Student: How does a small protein grip a site that combines an exposed strand, whose backbone needs hydrogen-bond partners, with a hydrophobic face bordered by charges? The target is a cytosolic protein from Exiguobacterium, possibly just one domain of it, and the binder is an 85-residue minibinder.

Target sequence: MMEERDFLYDDVEQTKTRFVSWIGEASRFDLAITHSEHFYGKVLVLNLLSNRYAIIGADDFDEPGYIATAFDVEDDAATELEMYLRAYIGL

Starting binder: SNYERLTFEEFRERLAEAYGEPAGAYEATALRHMTSPDGKVELFAFQIPGNTFLVVLRYVGSPKPIEFYLVDEDDLDEFAREALN

The two are predicted to dock like this:
Amino acid sequence: MMEERDFLYDDVEQTKTRFVSWIGEASRFDLAITHSEHFYGKVLVLNLLSNRYAIIGADDFDEPGYIATAFDVEDDAATELEMYLRAYIGL
Amino acid sequence: SNYERLTFEEFRERLAEAYGEPAGAYEATALRHMTSPDGKVELFAFQIPGNTFLVVLRYVGSPKPIEFYLVDEDDLDEFAREALN
């Protein structure tokens, strides 16, 4: 019964996902932010307007340019996104 | 199977309808994360009220934009097999 295993990854878990939208100074942001034990203290951030996501924890904010690279956005948009993620999700 | 493809604006409208607020933050329970056998298509399914899922398809390594769907709970497995294979 190979149809039951036609996936490289298939996982179901109890999560909380916050869908958030705003118009910032540098960009519009539309995100799905998921917290679960599967991510071990990190959050999955999906940019709903692009083909980009990242699993982000507090130490990732310490790396210059990480947010900009992960989401393929300009530095001013990355700074604004980082400020939101730090403040809103308690990182 | 019963599903509905959404534009991004329709996706936001269905979120607002499901949670009764037109903008801001919404919470969904349960995430189902699936990846096609070749790793080229990812599916994220977010459970919302009404026995439905908001489904996001992401195309790995492609400029193809994210696609959005509303999928009844009973149809999710068949939808996923069609989308990922």

Tutor: All structures and outcomes here are computed predictions, and none comes from an assay. The starting binder lays its second strand along the target's, backbone to backbone. Binder F8, F44, F46 and F68 meet a surface that includes target F19, L44, L48 and Y53. Each round mutates the binder and is compared with the reference, meaning the best design so far.

Student: What does L84A do in the second helix?

Tutor: It is predicted to be neutral, so the reference stays. Leucine rests against target F7, and alanine still reaches that ring. A few contacts with target T15 and S50 drop out elsewhere, but the longer side chain appears dispensable.

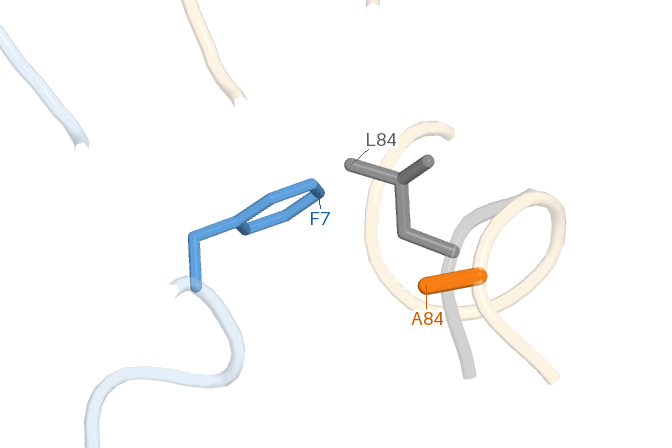
L84A beside target F7, with the old side chain in gray, the new one in orange and target residues in blue. The close-ups each come from a single predicted structure, whose polar contacts are dashed; the text goes by what most predictions agree on, which may be fewer bonds.

Student: And E42T, in the third strand?

Tutor: It ranks about the same and is not kept. Glutamate touches target Y53 and hydrogen-bonds to it, while threonine makes no lasting contact with the target. That bond probably adds little, perhaps because water can replace it.

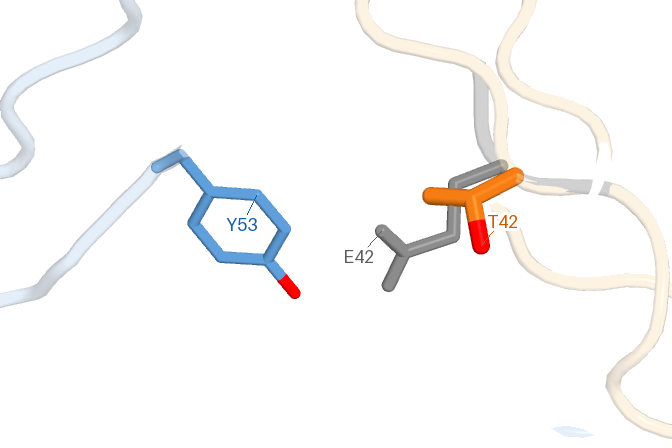
E42T shown with target Y53.

Student: What about L31P, in the second strand?

Tutor: That ranks worse. Leucine pairs its backbone with target E13 and also contacts target T15, whereas the proline variant cannot be placed with confidence. Proline lacks an amide hydrogen and restricts the backbone, so it plausibly disturbs the strand pairing.

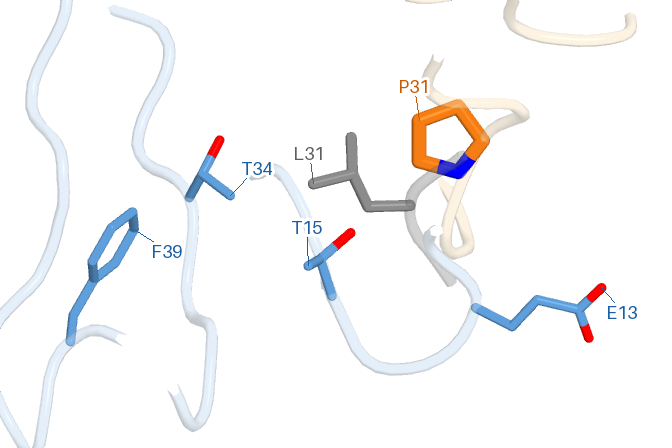
L31P with target E13, T15, T34 and F39.

Student: Suppose E42F and R81Y come together?

Tutor: The pair comes out behind in the prediction. In the reference, binder E42 bonds to target Y53, and binder R81 forms a salt bridge with target D6. With both charges replaced by aromatic rings, no reliable arrangement emerges, and neither mutation can be blamed alone.

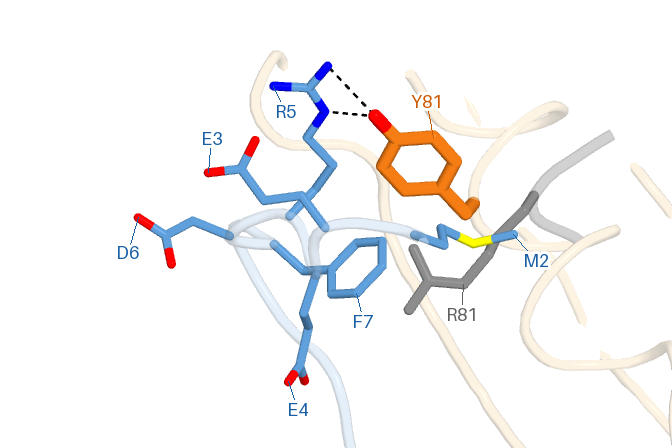
R81Y beside the target stretch from M2 to F7.

Student: How does the loop mutation I66N fare?

Tutor: It is predicted to be beneficial and becomes the reference. Isoleucine lies against target L48, S50 and N51, while asparagine hydrogen-bonds to the backbone of target N47, L48 and S50. Its amide can both donate and accept, which likely suits a turn with exposed peptide groups. Elsewhere the strand contacts shift, gaining a bond to target T15 and losing those to target T17 and F19.

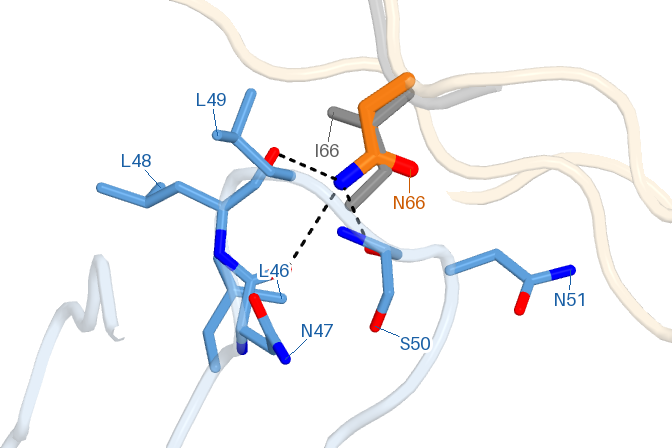
I66N against target residues L46 through N51.

Student: With N66 in place, what does E27A do?

Tutor: Predicted binding is much weaker. Binder E27, in the second strand, only grazes target T15 and K16, yet the alanine variant has no trustworthy placement. Such light contacts do not explain so large a loss.

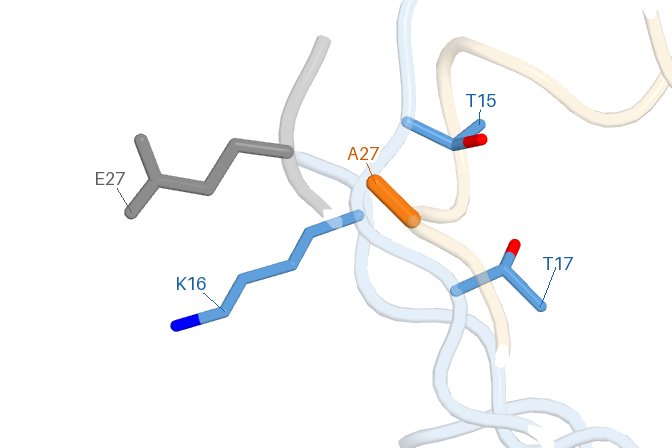
E27A laid onto the earlier design's pose, with target T15, K16 and T17.

Student: What if E42R reverses a charge?

Tutor: It ranks far worse. Glutamate bonds to target Y53, while arginine leaves the complex uncertain. Since threonine gives up that bond harmlessly, the likelier trouble is arginine's length or positive charge.

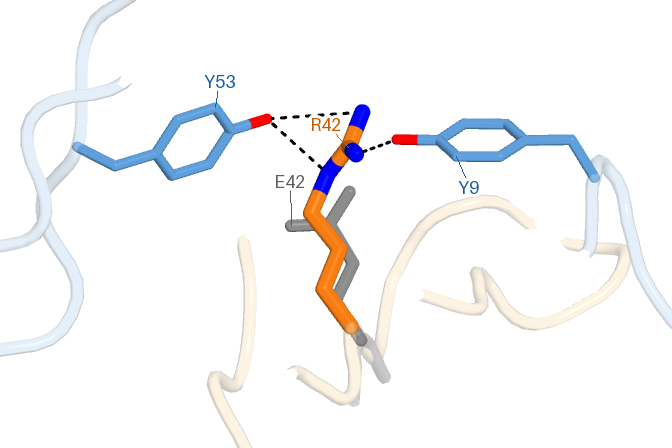
E42R with target Y9 and Y53.

Student: How about A30R with T35V, both in the second strand?

Tutor: Together they rank better, and both carry forward. Alanine only brushes target E13 and Q14, whereas arginine leans on target V12. Valine keeps threonine's backbone bonds and packing with target L8 and Y9, swapping a hydroxyl for a methyl that may suit those hydrophobic neighbours. Binder A28 also regains its pairing with target T17. The credit cannot be divided between the mutations.

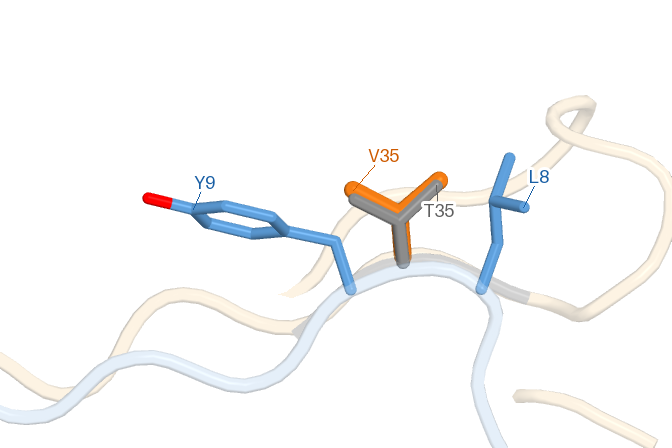
T35V alongside target L8 and Y9.

Student: What follows from Y26S with N85D?

Tutor: This round is predicted to be strongly deleterious. Binder Y26, in a loop, sits against target F19, which serine scarcely reaches. At the binder's tail, N85 bonds to the backbone of target D6, while aspartate holds no stable contact. Lost aromatic packing, repulsion between acids, or both could be responsible.

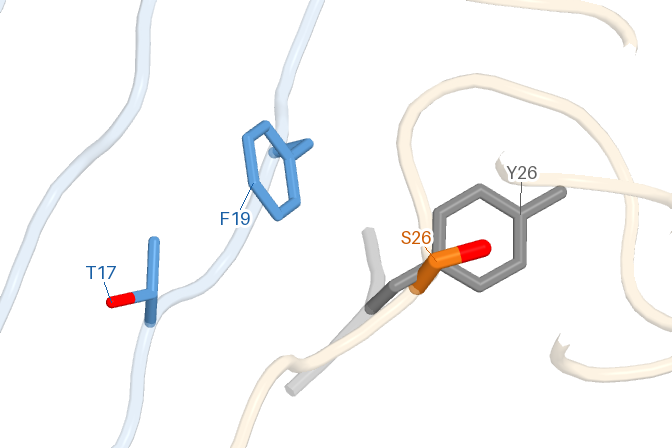
Y26S with target T17 and F19.

Student: And Y26W combined with H33L?

Tutor: The combination is far inferior by the score. Binder Y26 contacts target F19, and binder H33 rests on target Y9 while pairing with the backbone of target D11. The variant has no dependable pose, so its new contacts are unknown, as is each mutation's share of the loss.

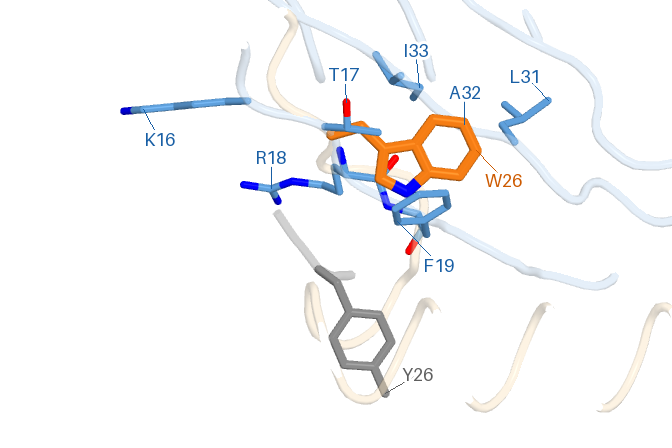
Y26W laid onto the earlier design's pose, near target K16 through F19 and I33.

Student: What does L31E give?

Tutor: Much weaker predicted binding. Leucine's contacts with target E13 and T15 disappear, and the binder adopts a different pose in which glutamate bridges to target R28. An acid may be unwelcome near target E13. A new salt bridge need not make up for a displaced interface.

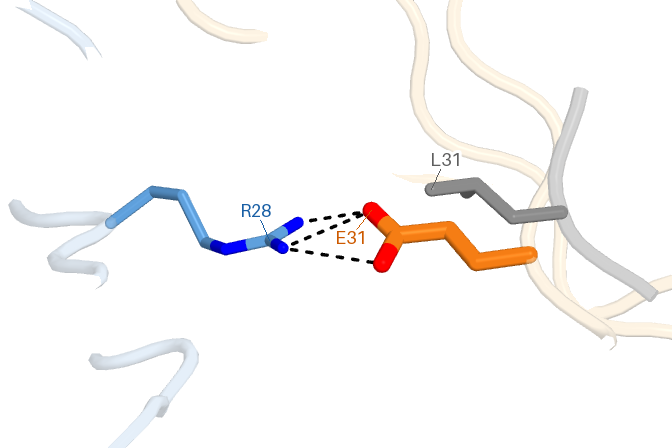
L31E and target R28, with the old binder laid onto the new pose.

Student: How does E27L compare?

Tutor: It comes out far behind in the prediction. In the current reference, binder E27 lies along target K16 and T17 and forms a salt bridge with target R18. Leucine, like alanine earlier, yields no convincing placement. Both remove the charge, which suggests that an acid suits this basic patch.

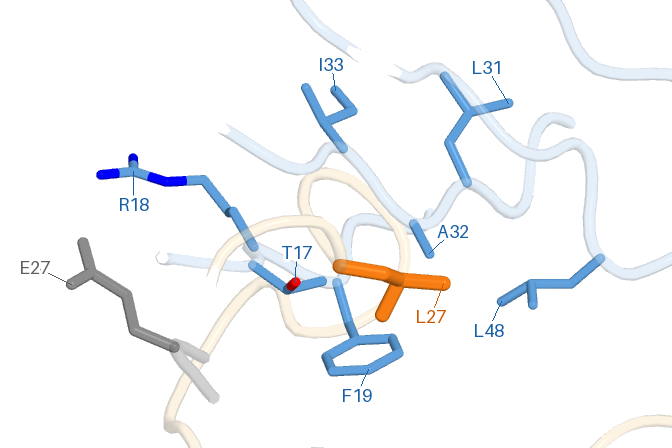
E27L laid onto the earlier design's pose, with target residues including T17, R18 and F19.

Student: Then what about E27D with L31I?

Tutor: They rank worse. Aspartate bridges to both target K16 and R18 but loses glutamate's contact with target T17. Isoleucine retains the pairing with target E13, though its packing moves from target T15 to T34. Binder F11, F44 and F46 each lose a contact too. Even conservative mutations may shift how the surfaces fit, though either could be the cause here.

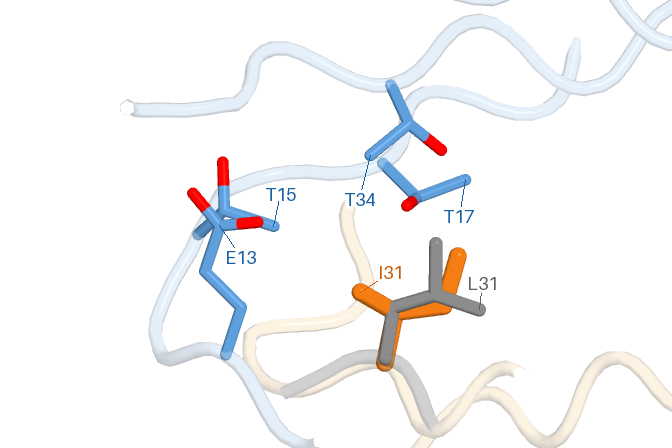
L31I among target E13, T15, T17 and T34.

Student: And L31R together with S36Y?

Tutor: Predicted binding is essentially unchanged, so neither is kept. Arginine preserves leucine's pairing with target E13 and packing against target T15, and adds a salt bridge to that same glutamate. Binder S36 hardly meets target L8, while tyrosine reaches target F7, which binder L84 stops touching. The contrast with L31E suggests that positive charge is better tolerated here than negative, although the tyrosine could mask a cost.

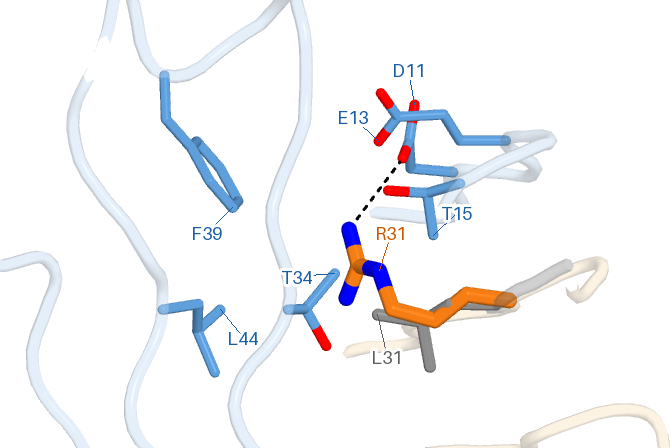
L31R with target residues including D11, E13, T15 and T34.

Student: What happens with A28S?

Tutor: It ranks level with the reference, which stays. Alanine and serine make the same backbone pairing with target T17, and the added hydroxyl finds no evident partner. Contacts lost elsewhere, with target T15 and L44, carry no clear penalty.

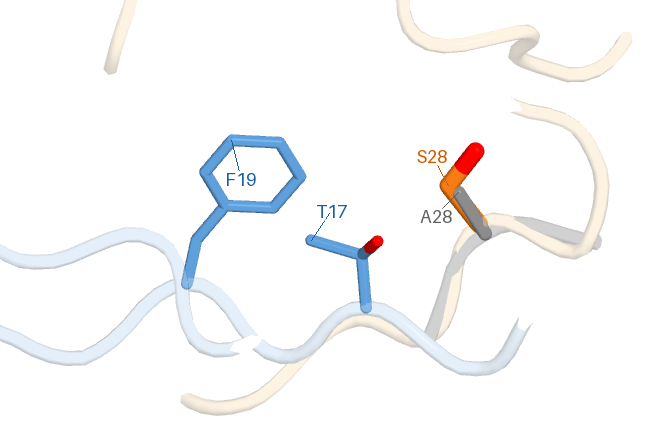
A28S beside target T17 and F19.

Student: What about R58F, in the fourth strand?

Tutor: Predicted binding is much stronger, and this becomes the reference. Arginine touches target N51 and Y53 and bonds to the former's backbone. Phenylalanine gives up that bond but nestles against target L46, N51, R52 and Y53. The ring probably covers this partly hydrophobic patch better, and removing a positive charge near target R52 may also help.

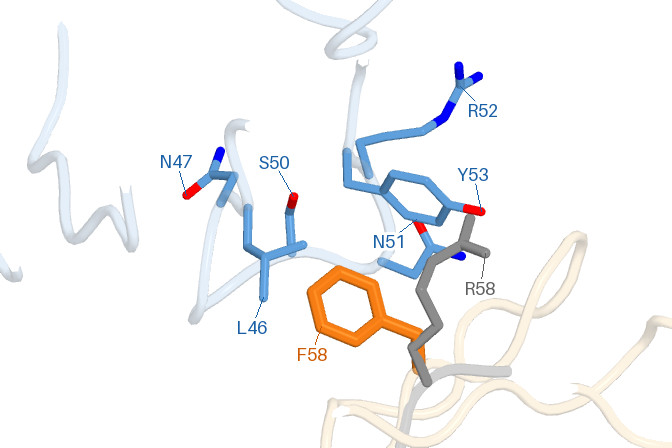
R58F with target residues including L46, N51, R52 and Y53.

Student: With F58 carried forward, how does H33F do?

Tutor: It is predicted to be deleterious. Both rings rest on target Y9, and both residues pair with the backbone of target D11. Elsewhere, binder S62 loses its backbone bond to target N51, but the local contacts do not explain the preference for histidine.

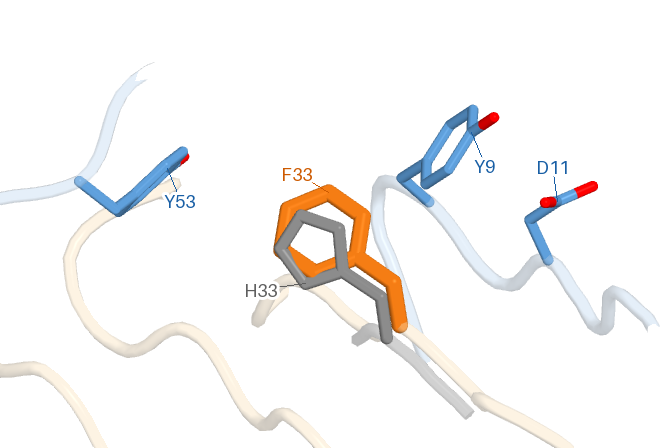
H33F with target Y9, D11 and Y53.

Student: And F44R, in the third strand?

Tutor: That ranks far worse. Phenylalanine lies against target L46 and Y53, the same patch that binder F58 covers, and the arginine variant cannot be positioned reliably. Burying a charge there is likely to be costly.

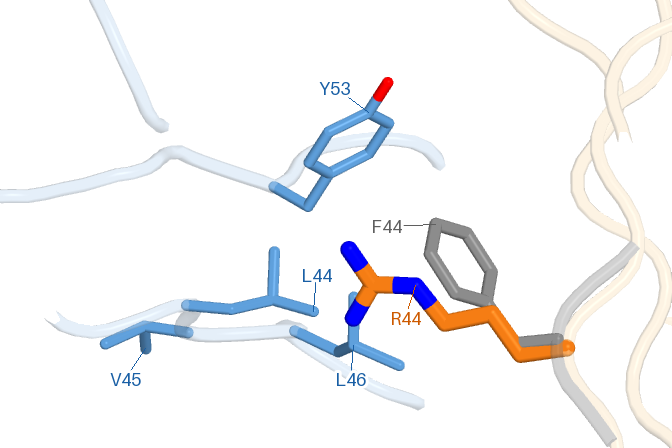
F44R laid onto the earlier design's pose, with target L44, V45, L46 and Y53.

Student: What comes of F8K with G39F?

Tutor: They fall far behind in the prediction. Binder F8, in the first helix, spans target D30, L48 and L49, while lysine keeps only the last. The new phenylalanine at binder position 39 presses on target L8, which glycine merely skims. Lost hydrophobic coverage is a plausible cause, but replacing a loop glycine may also strain the binder.

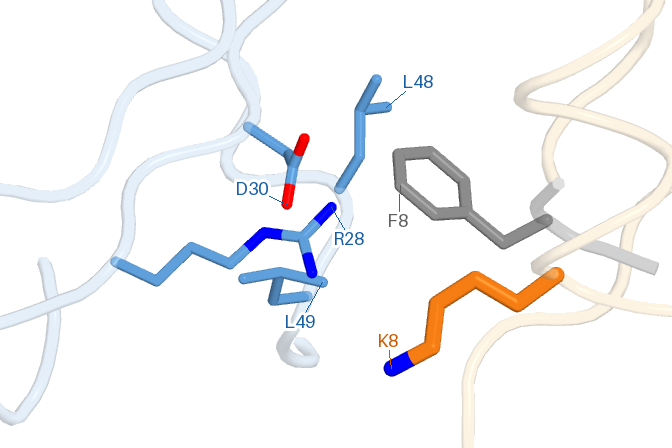
F8K near target R28, D30, L48 and L49.

Student: Which design is best overall?

Tutor: The one carrying A30R, T35V, R58F and I66N. It ranks far better than the start, and its interface is confidently predicted.

Final binder: SNYERLTFEEFRERLAEAYGEPAGAYEATRLRHMVSPDGKVELFAFQIPGNTFLVVLFYVGSPKPNEFYLVDEDDLDEFAREALN

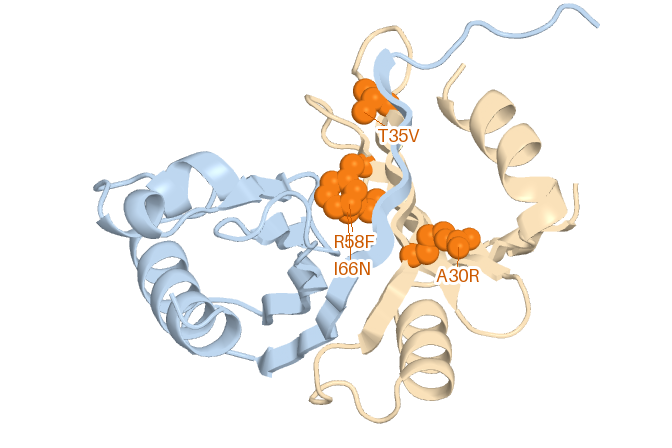
The whole final complex, with the target in pale blue, the binder in pale orange and side chains that differ from the start as orange spheres.

Student: So what does this target want from a binder?

Tutor: The predictions favor a paired strand supported by hydrophobic packing. Binder residues 27, 29, 31, 33 and 35 bond backbone to backbone with the target between L8 and T17. Along that binder strand, they favor glutamate at 27, leucine at 31, histidine at 33, and arginine at 30 together with valine at 35.

Beside the strand, they favor phenylalanines at binder positions 44 and 58 over target L46 and Y53, and asparagine at binder position 66 to bond with the backbone around target L48 and S50. Binder F8 and Y26 look worth keeping, though that evidence comes from paired mutations. Binder positions 28 and 84 tolerate serine and alanine respectively, and 42 tolerates threonine.

In the binder, the predictions argue against proline or glutamate at 31, arginine at 42 or 44, and a nonpolar replacement for the acid at 27.